The target was the catalytic domain of a resolvase/invertase-type recombinase from Pseudooceanicola; enzymes of this family cut and rejoin DNA. The site posed a mixed problem. One helix offered a greasy patch at Phe59, with polar Asn58 and Asn63 beside it and acidic Glu56 close by. A loop through Asn34, Gly35 and Gly36 exposed its backbone, next to Trp39 on a strand. Arg49 added a positive charge. A binder had to cover the grease while satisfying the polar groups and charges around it.

Target sequence: MESVIWGYVLTGPGRPSRETQLKVMGYVGADLGNGGTVWEDDLPARATRPQSQLHERNFLLGNLSAGDRVHFASLLCLGVSPQDVDWMLDQLKRKGATVIIHEGIREIDPADDRTGVLEEFEKARRAMHVRRSRAKKRESE

The binder was a small protein with two long helices joined by a short loop. It was the first parent, and each later variant was compared with the best design so far.

Starting binder: MSEAERRERLEAAIQFTERRMAILVRQYRRFRAELADEDDDDLEALDDAYERRMRQYRDLYASLRRKLA

This is the structural model for those sequences.
């Protein structure tokens, strides 16, 4: 049986719209149909325990086999924090899956040193927080 | 594609779907037990996600079985 192409959509602050992410999944050939290979979560208002709260991410992880590819629209779609992304990459490593990030077009082997990936994730996360802080300040003026 | 090849591909798709359904059931049972004492909203979200995906698999399974018959 050939390796499966999976997609994971995560909507929330700083992440592309659902429509944009699904377009990426269609482009790469992931199956968007019923019972297909795209899984999706929307971030809950309080994502304090993402490893237990991102239910479709957990289902996806249980379906992975070695050699499978998992596509994400952006780095921020991997998780909610550097610690969560580190956990997610560890799960993908255990499954032998390859990660493809389409914003910036990069392939990540979860077995490789992830320091750069985690630093880039935190940079993107901080940039999102700065935008929200500026928007909030503008509203109070 | 020959009829034998068509049947082989449909049978493989059915087996793949059956395997995905079995995995989903096992994962759901495990996660449901882990969340039993947690927030009701988190539990409801898990139930909804499971039911949505299982319905998709059941519909796909039925469709594939009709094509094989």
């Amino acid at each position: 049986m050939e390796s499966v192409i999976w997609g994971y959509v995560l909507t929330g602050p700083g992440r592309p719209s659902r429509e944009t992410q699904l377009k990426v999944m269609g482009y790469v050939g992931a199956d968007l149909g019923n019972g297909g290979t795209v899984w999706e979560d929307d971030l809950p208002a309080r994502a304090t325990r993402p490893q237990s709260q991102l239910h479709e991410r957990n289902f996806l992880l249980g379906n992975l086999s070695a050699g499978d590819r998992v596509h994400f629209a952006s780095l921020l779609c991997l998780g909610v924090s550097p610690q969560d992304v580190d956990w997610m990459l560890d799960q993908l490593k255990r499954k032998g899956a390859t990660v493809i990030i389409h914003e910036g077009i990069r392939e990540i082997d979860p077995a490789d040193d992830r320091t750069g990936v985690l630093e880039e994730f935190e940079k993107a996360r901080r940039a999102m927080h700065v935008r929200r802080s500026r928007a909030k300040k503008r509203e109070s003026e | 594609m020959s009829e034998a090849e068509r049947r082989e591909r449909l049978e493989a798709a059915i087996q793949f779907t059956e395997r995905r359904m079995a995995i989903l059931v096992r994962q759901y049972r495990r996660f449901r037990a882990e969340l039993a004492d947690e927030d009701d909203d988190d539990l409801e979200a898990l139930d909804d996600a499971y039911e949505r995906r299982m319905r998709q698999y059941r519909d796909l399974y039925a469709s594939l079985r009709r094509k094989l018959a």

Everything here was computed: no binder was made or tested, and the structures and binding effects are predictions.

## Variant 1

Glutamine 27 to glutamate and arginine 53 to glutamine were introduced together. The double change seems to hurt, and by a large margin in the prediction, so the parent stayed. In the parent, Gln27 on helix 1 bonded to the backbone of target Asn58 and lay against Phe59 and Gly62. Arg53 on helix 2 reached the backbone of Gly36 and Val38, covered Trp39 and paired with Glu56. The variant had no reliable pose from which to read new contacts. Losing Arg53's positive charge near Glu56 may have contributed, but the two swaps were not separated.

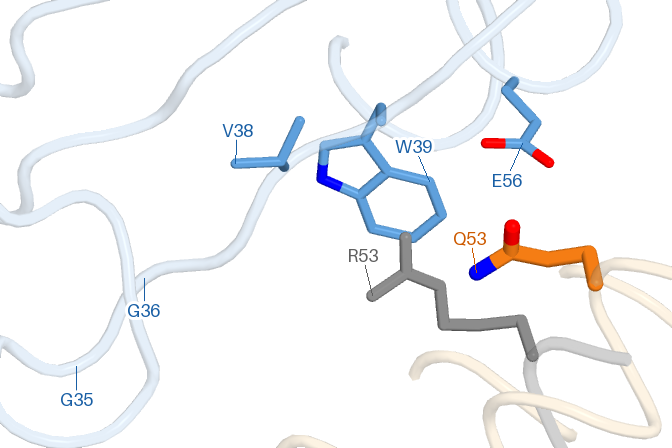
Arginine 53 to glutamine, shown with target residues Gly35, Gly36, Val38, Trp39 and Glu56. These views use one predicted model apiece and draw its polar contacts as dashes; the description keeps to bonds found in a majority of the models.

## Variant 2

Glutamine 27 to threonine was tried alone. The variant is predicted to bind less strongly, so the parent was kept. Thr27 still touched Phe59 but lost the hydrogen bond to the Asn58 backbone and the contact with Gly62. The likely reason is size: threonine is shorter than glutamine and gave up a polar contact.

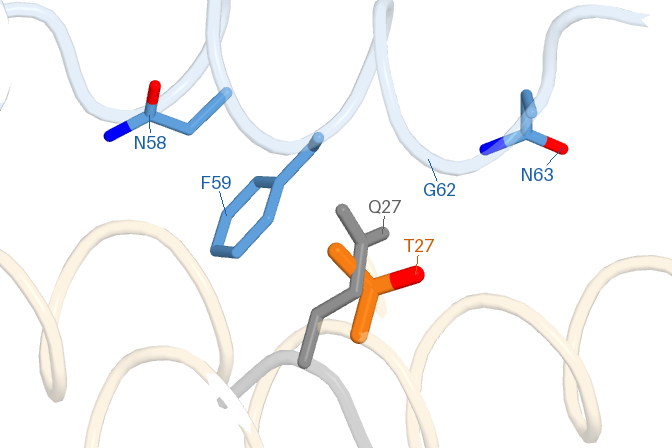
Glutamine 27 to threonine, shown with target residues Asn58, Phe59, Gly62 and Asn63.

## Variant 3

Arginine 19 to histidine was paired with glutamine 56 to phenylalanine. The result: a much worse binder, by prediction, and no change of parent. Arg19, on helix 1, had no steady target contact to lose. Gln56, on helix 2, lay against Asn34 and bonded to the Gly35 backbone. Phenylalanine's side chain cannot form that hydrogen bond, a plausible part of the loss, though the pose was too uncertain to show what replaced it.

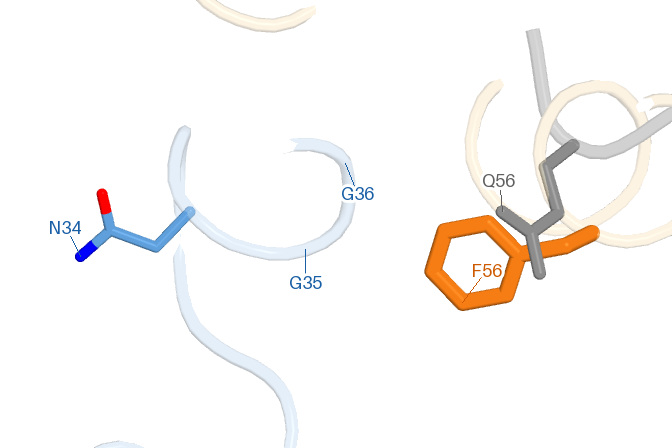
Glutamine 56 to phenylalanine, shown with target residues Asn34, Gly35 and Gly36.

## Variant 4

Arginine 20 to serine was combined with glutamine 56 to arginine. If both are introduced into the binder, binding is expected to weaken; the parent stayed. Arg20, on helix 1, had bonded to both the backbone and the side chain of target Asn63, while Ser20 made only slight contact there. Arg56 left the Asn34–Gly35 loop and paired with target Glu40 instead. The new charge pair apparently did not repay the combined losses, which cannot be divided between the swaps.

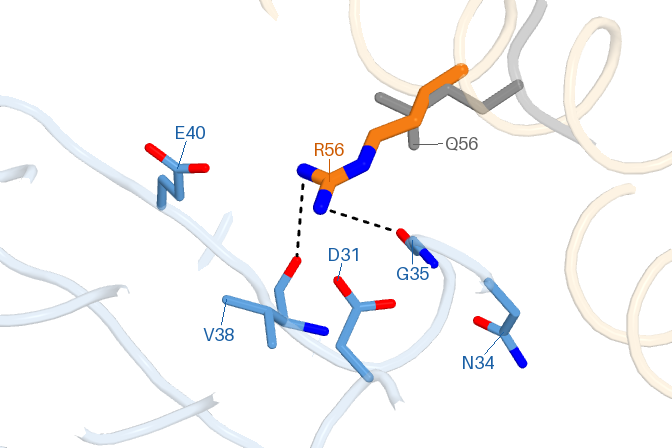
Glutamine 56 to arginine, shown with target residues Asp31, Asn34, Gly35, Val38 and Glu40.

## Variant 5

Alanine 49 to valine, on helix 2, was tested alone. Variant versus parent, in predicted binding: advantage to the variant, which became the new parent. Ala49 had only grazed His55, Glu56 and Phe59; Val49 rested firmly against Glu56 and Phe59. The larger nonpolar side chain probably covered more of the greasy patch. This came even though Arg53 no longer showed its salt bridge with Glu56.

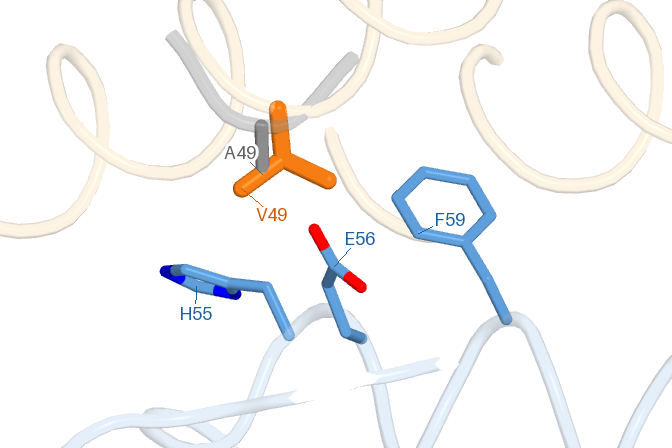
Alanine 49 to valine, shown with target residues His55, Glu56 and Phe59.

## Variant 6

Isoleucine 23 to valine was joined by glutamate 38 to arginine. The double change seems to hurt, according to the model, and the parent held. On helix 1, residue 23 made the same light contact with Gly62 and Asn63 either way. In the loop between the helices, Glu38 had paired with target Arg49; Arg38 instead put two positive charges near each other. That repulsion is the likelier cause, although the swaps were not tested apart.

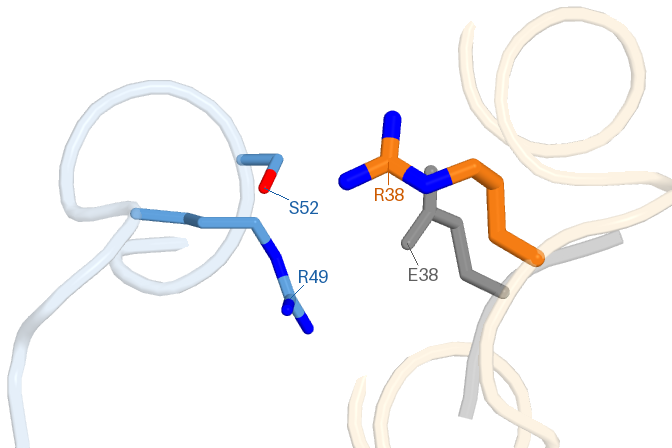
Glutamate 38 to arginine, shown with target residues Arg49 and Ser52.

## Variant 7

Glutamine 27 to glutamate returned, now with valine 49 to aspartate. The variant is predicted to be a far weaker binder, and the parent was retained. Both positions faced Phe59, and both swaps put a negative charge there; Asp49 would also sit near acidic Glu56. Charge in the wrong place is a reasonable inference, but no trustworthy pose was available to confirm it or to separate the two effects.

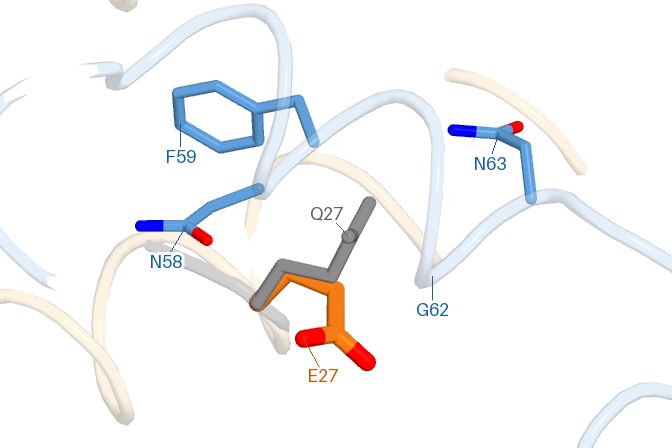
Glutamine 27 to glutamate, laid onto the earlier design's pose, with target residues Asn58, Phe59, Gly62 and Asn63.

## Variant 8

Glutamine 27 to threonine was retried alone, this time beside Val49. Again the prediction was a worse binder, and the parent stayed. Thr27 kept Phe59 but lost Gly62 and the bond to the Asn58 backbone. Arg53 regained its salt bridge with Glu56 but lost its bond to the Gly36 backbone. As before, the shorter side chain's lost polar contact may explain the result.

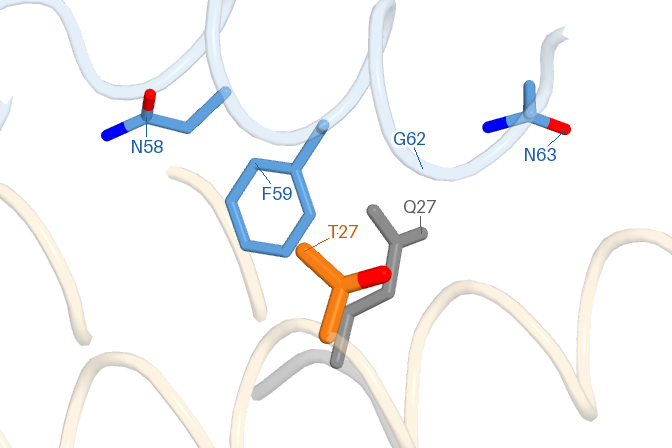
Glutamine 27 to threonine in the Val49 parent, shown with target residues Asn58, Phe59, Gly62 and Asn63.

## Variant 9

Phenylalanine 16 to leucine was paired with arginine 53 to methionine. If both are introduced, binding is predicted to weaken greatly; the parent was unchanged. Phe16, on helix 1, had only grazed Val4. Arg53 lay against Gly35 and Trp39 and bonded to the Gly36 backbone. Methionine's side chain cannot offer that hydrogen bond, which may account for part of the loss. The pose was unreliable, and the pair was never split.

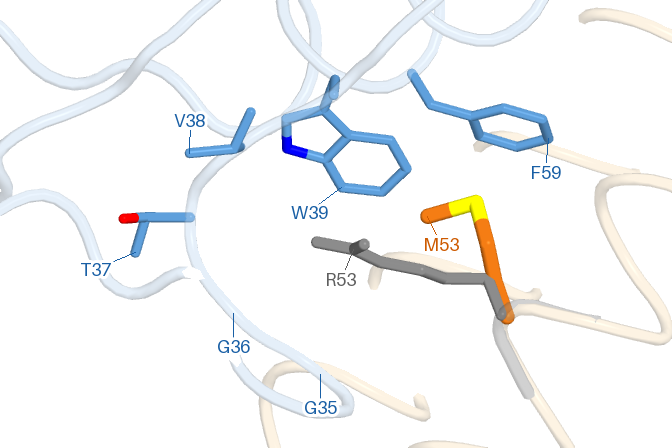
Arginine 53 to methionine, laid onto the earlier design's pose, with target residues Gly35, Gly36, Thr37, Val38, Trp39 and Phe59.

## Variant 10

Leucine 60 to arginine and arginine 66 to glutamate were made together, both on helix 2. Variant versus parent, in predicted binding: advantage to the variant, the new parent. Leu60 had only skimmed Asn34. Arg60 paired with Asp31, bonded to the Asn34 backbone and lay against Gly35. Opposite charges probably helped here. Residue 66 had no steady target contact before or after, so its share is unclear.

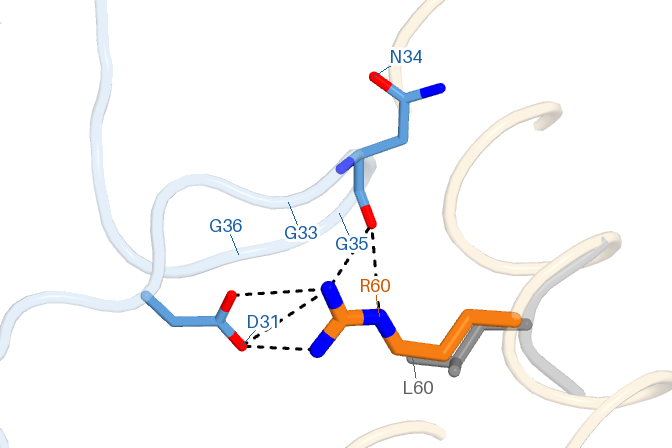
Leucine 60 to arginine, shown with target residues Asp31, Gly33, Asn34, Gly35 and Gly36.

## Variant 11

Isoleucine 23 to histidine was combined with glutamine 27 to tyrosine. The double change seems to hurt badly, by prediction, so the parent stayed. Tyr27 touched Phe59 and Gly62, as Gln27 did in this parent. His23 made weaker contact with Asn63 than Ile23 had, and Arg53 lost its bond to the Gly36 backbone. These modest shifts do not fully explain so large a drop.

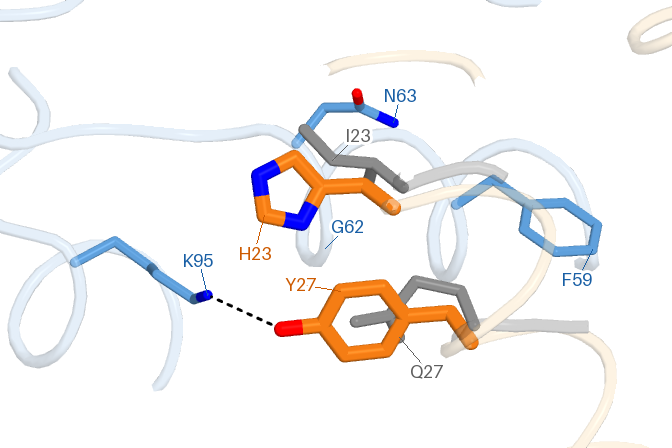
Isoleucine 23 to histidine and glutamine 27 to tyrosine, shown with target residues Phe59, Gly62, Asn63 and Lys95.

## Variant 12

Glutamine 27 to threonine was tested alone once more, now beside Arg60 and Glu66. The variant is predicted to bind about as strongly as the parent, which was kept. Thr27 held Phe59 but not Gly62, and Phe31 lost its contact with Phe59. This parent no longer showed Gln27's bond to the Asn58 backbone, so threonine perhaps had less to lose than before.

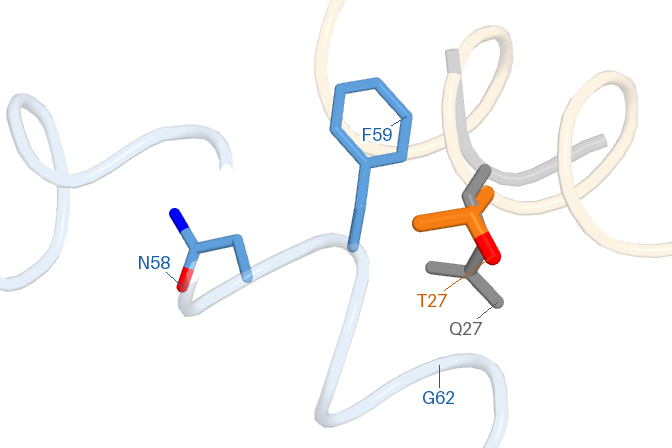
Glutamine 27 to threonine in the Arg60 parent, shown with target residues Asn58, Phe59 and Gly62.

## Variant 13

Phenylalanine 31 to methionine, on helix 1, was paired with leucine 46 to valine, on helix 2. The outcome: a worse binder, by prediction, with the parent unchanged. Met31 still met Asn58 and Phe59, and Val46 still met His55 and Phe59. However, Tyr28 lost Phe59, and Asp42 lost its backbone bond to His55. Valine's smaller size may have left the patch less well filled, but the swaps were not separated.

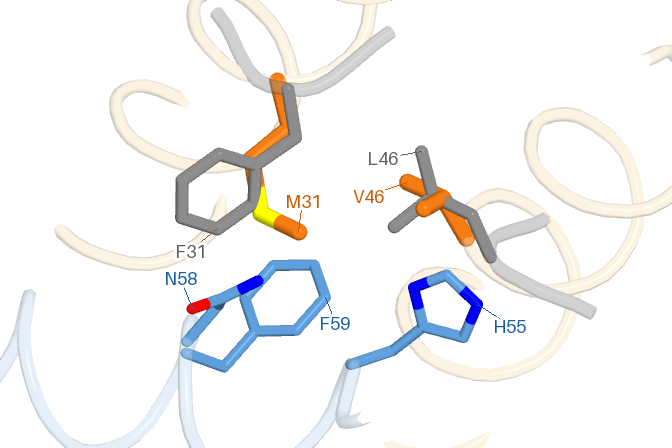
Phenylalanine 31 to methionine and leucine 46 to valine, shown with target residues His55, Asn58 and Phe59.

## Variant 14

Phenylalanine 31 to tyrosine was joined by alanine 45 to leucine, on helix 2. If both are introduced, binding is predicted to weaken, and the parent stayed. Tyr31 kept Asn58 and Phe59 and added a bond to the Asn58 backbone. Leu45 pressed more firmly on His55 than Ala45 had. The listed contacts grew, so they do not explain the loss.

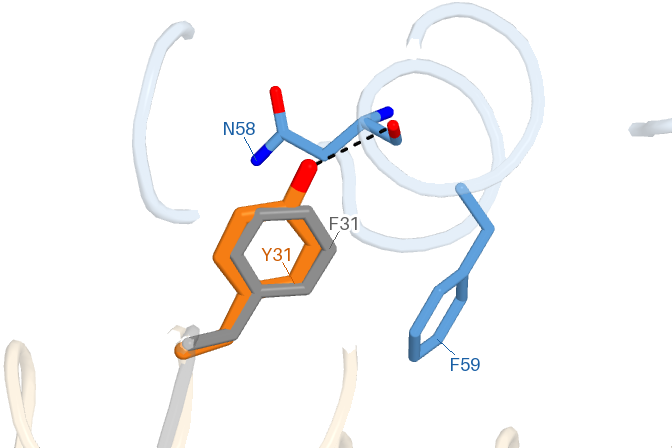
Phenylalanine 31 to tyrosine, shown with target residues Asn58 and Phe59.

## Variant 15

Glutamine 27 to threonine was combined with phenylalanine 31 to leucine. Variant versus parent, in predicted binding: advantage to the variant, which became the parent. Thr27 touched Phe59, and Leu31 kept both Asn58 and Phe59. Nearby, Leu35 and Glu38 gained contact with Ser52, and Asp39 paired with Arg49. Threonine alone had made little difference in this same parent, so Leu31, or its combination with Thr27, probably mattered.

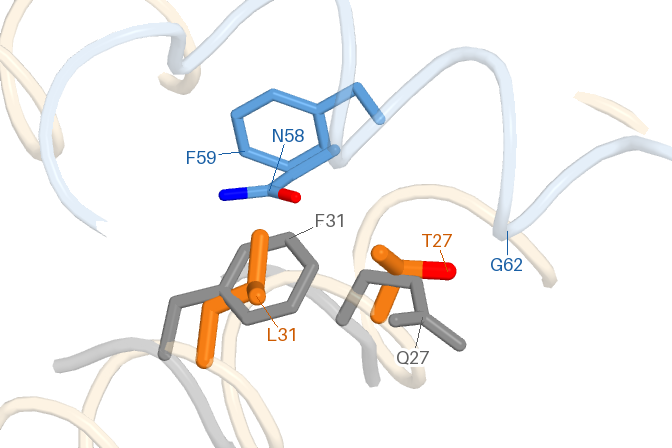
Glutamine 27 to threonine and phenylalanine 31 to leucine, shown with target residues Asn58, Phe59 and Gly62.

## Variant 16

Phenylalanine 16 to histidine was paired with arginine 52 to alanine. The double change seems to hurt, in the model's estimate, and the parent stayed. Phe16 had lain against Val4, while His16 only grazed Met1. Arg52, on helix 2, had paired with Glu56; Ala52 had no steady contact. Losing a nonpolar contact and a charge pair fits the result, but their shares are unknown.

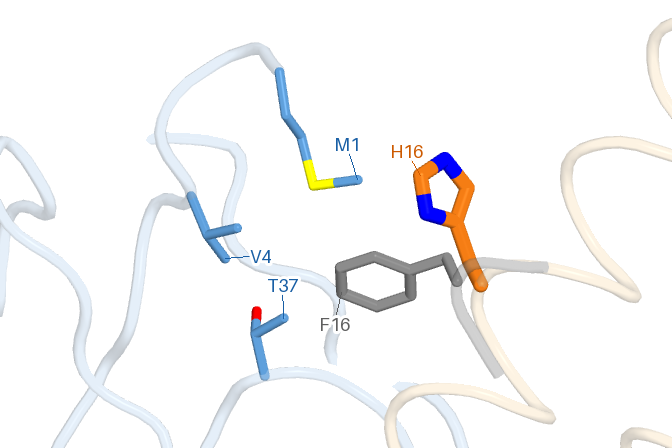
Phenylalanine 16 to histidine, shown with target residues Met1, Val4 and Thr37.

## Variant 17

Isoleucine 23 to tyrosine was tried alone. The variant is expected to be a weaker binder, so the parent remained. Tyr23 still lay against Asn63, and Tyr50 gained contact with Phe59, while Glu38 lost Ser52. The contacts give no clear reason for the predicted loss.

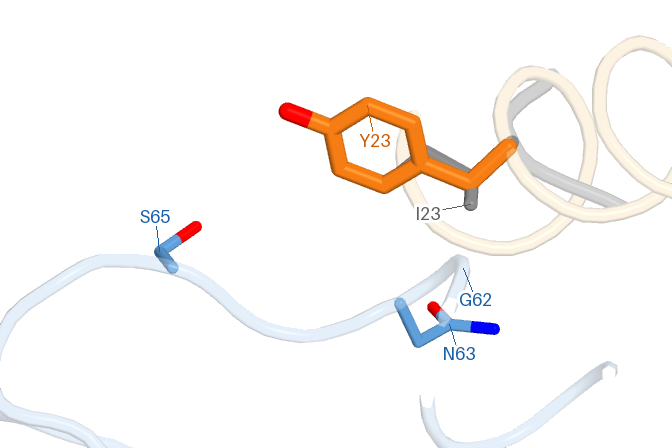
Isoleucine 23 to tyrosine, shown with target residues Gly62, Asn63 and Ser65.

## Final design

The best design was the parent from variant 15, carrying Thr27, Leu31, Val49, Arg60 and Glu66. It was predicted to bind far better than the starting binder.

Final binder: MSEAERRERLEAAIQFTERRMAILVRTYRRLRAELADEDDDDLEALDDVYERRMRQYRDRYASLREKLA

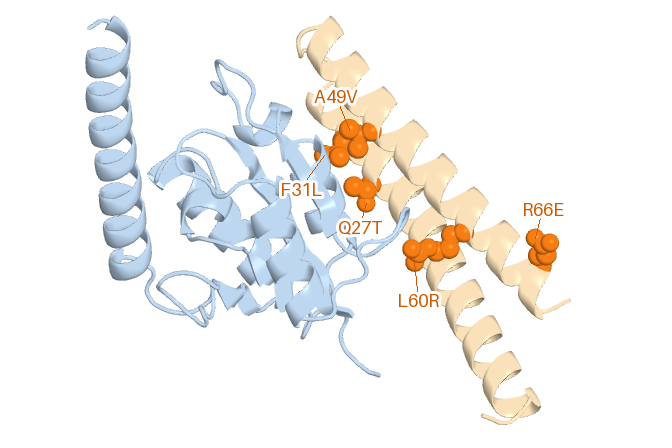
The whole final complex, with the target pale blue, the binder pale orange and the side chains that differ from the start as orange spheres.

## What this target wants

The predictions favor a nonpolar cluster over Phe59. Valine at 49 has the clearest support; leucine at 31 did well together with Thr27, and leucine at 46 is best kept. Position 27 depends on its surroundings: threonine was predicted to cost binding in earlier parents, but was neutral alone and acceptable beside Leu31 later. Glutamate there came with large predicted losses both times, always with a partner swap.

At the glycine loop, the predictions favor Arg53 and Gln56, polar side chains that reach exposed backbone. Every replacement tried at either position lost, though never in isolation. Arg60 suits nearby Asp31, with the caveat that it arrived with Glu66.

Charges should oppose their neighbors: an acid at 38 for Arg49, and probably arginine at 52 for Glu56. At the edge near Asn63, isoleucine 23 is the safer choice; tyrosine lost there alone, and valine and histidine lost in pairs. Keeping Arg20 and Phe16 is also favored, more tentatively. Above all, the predictions advise against acids facing Phe59 and positive charge beside Arg49, and they caution that added contacts do not always mean better predicted binding.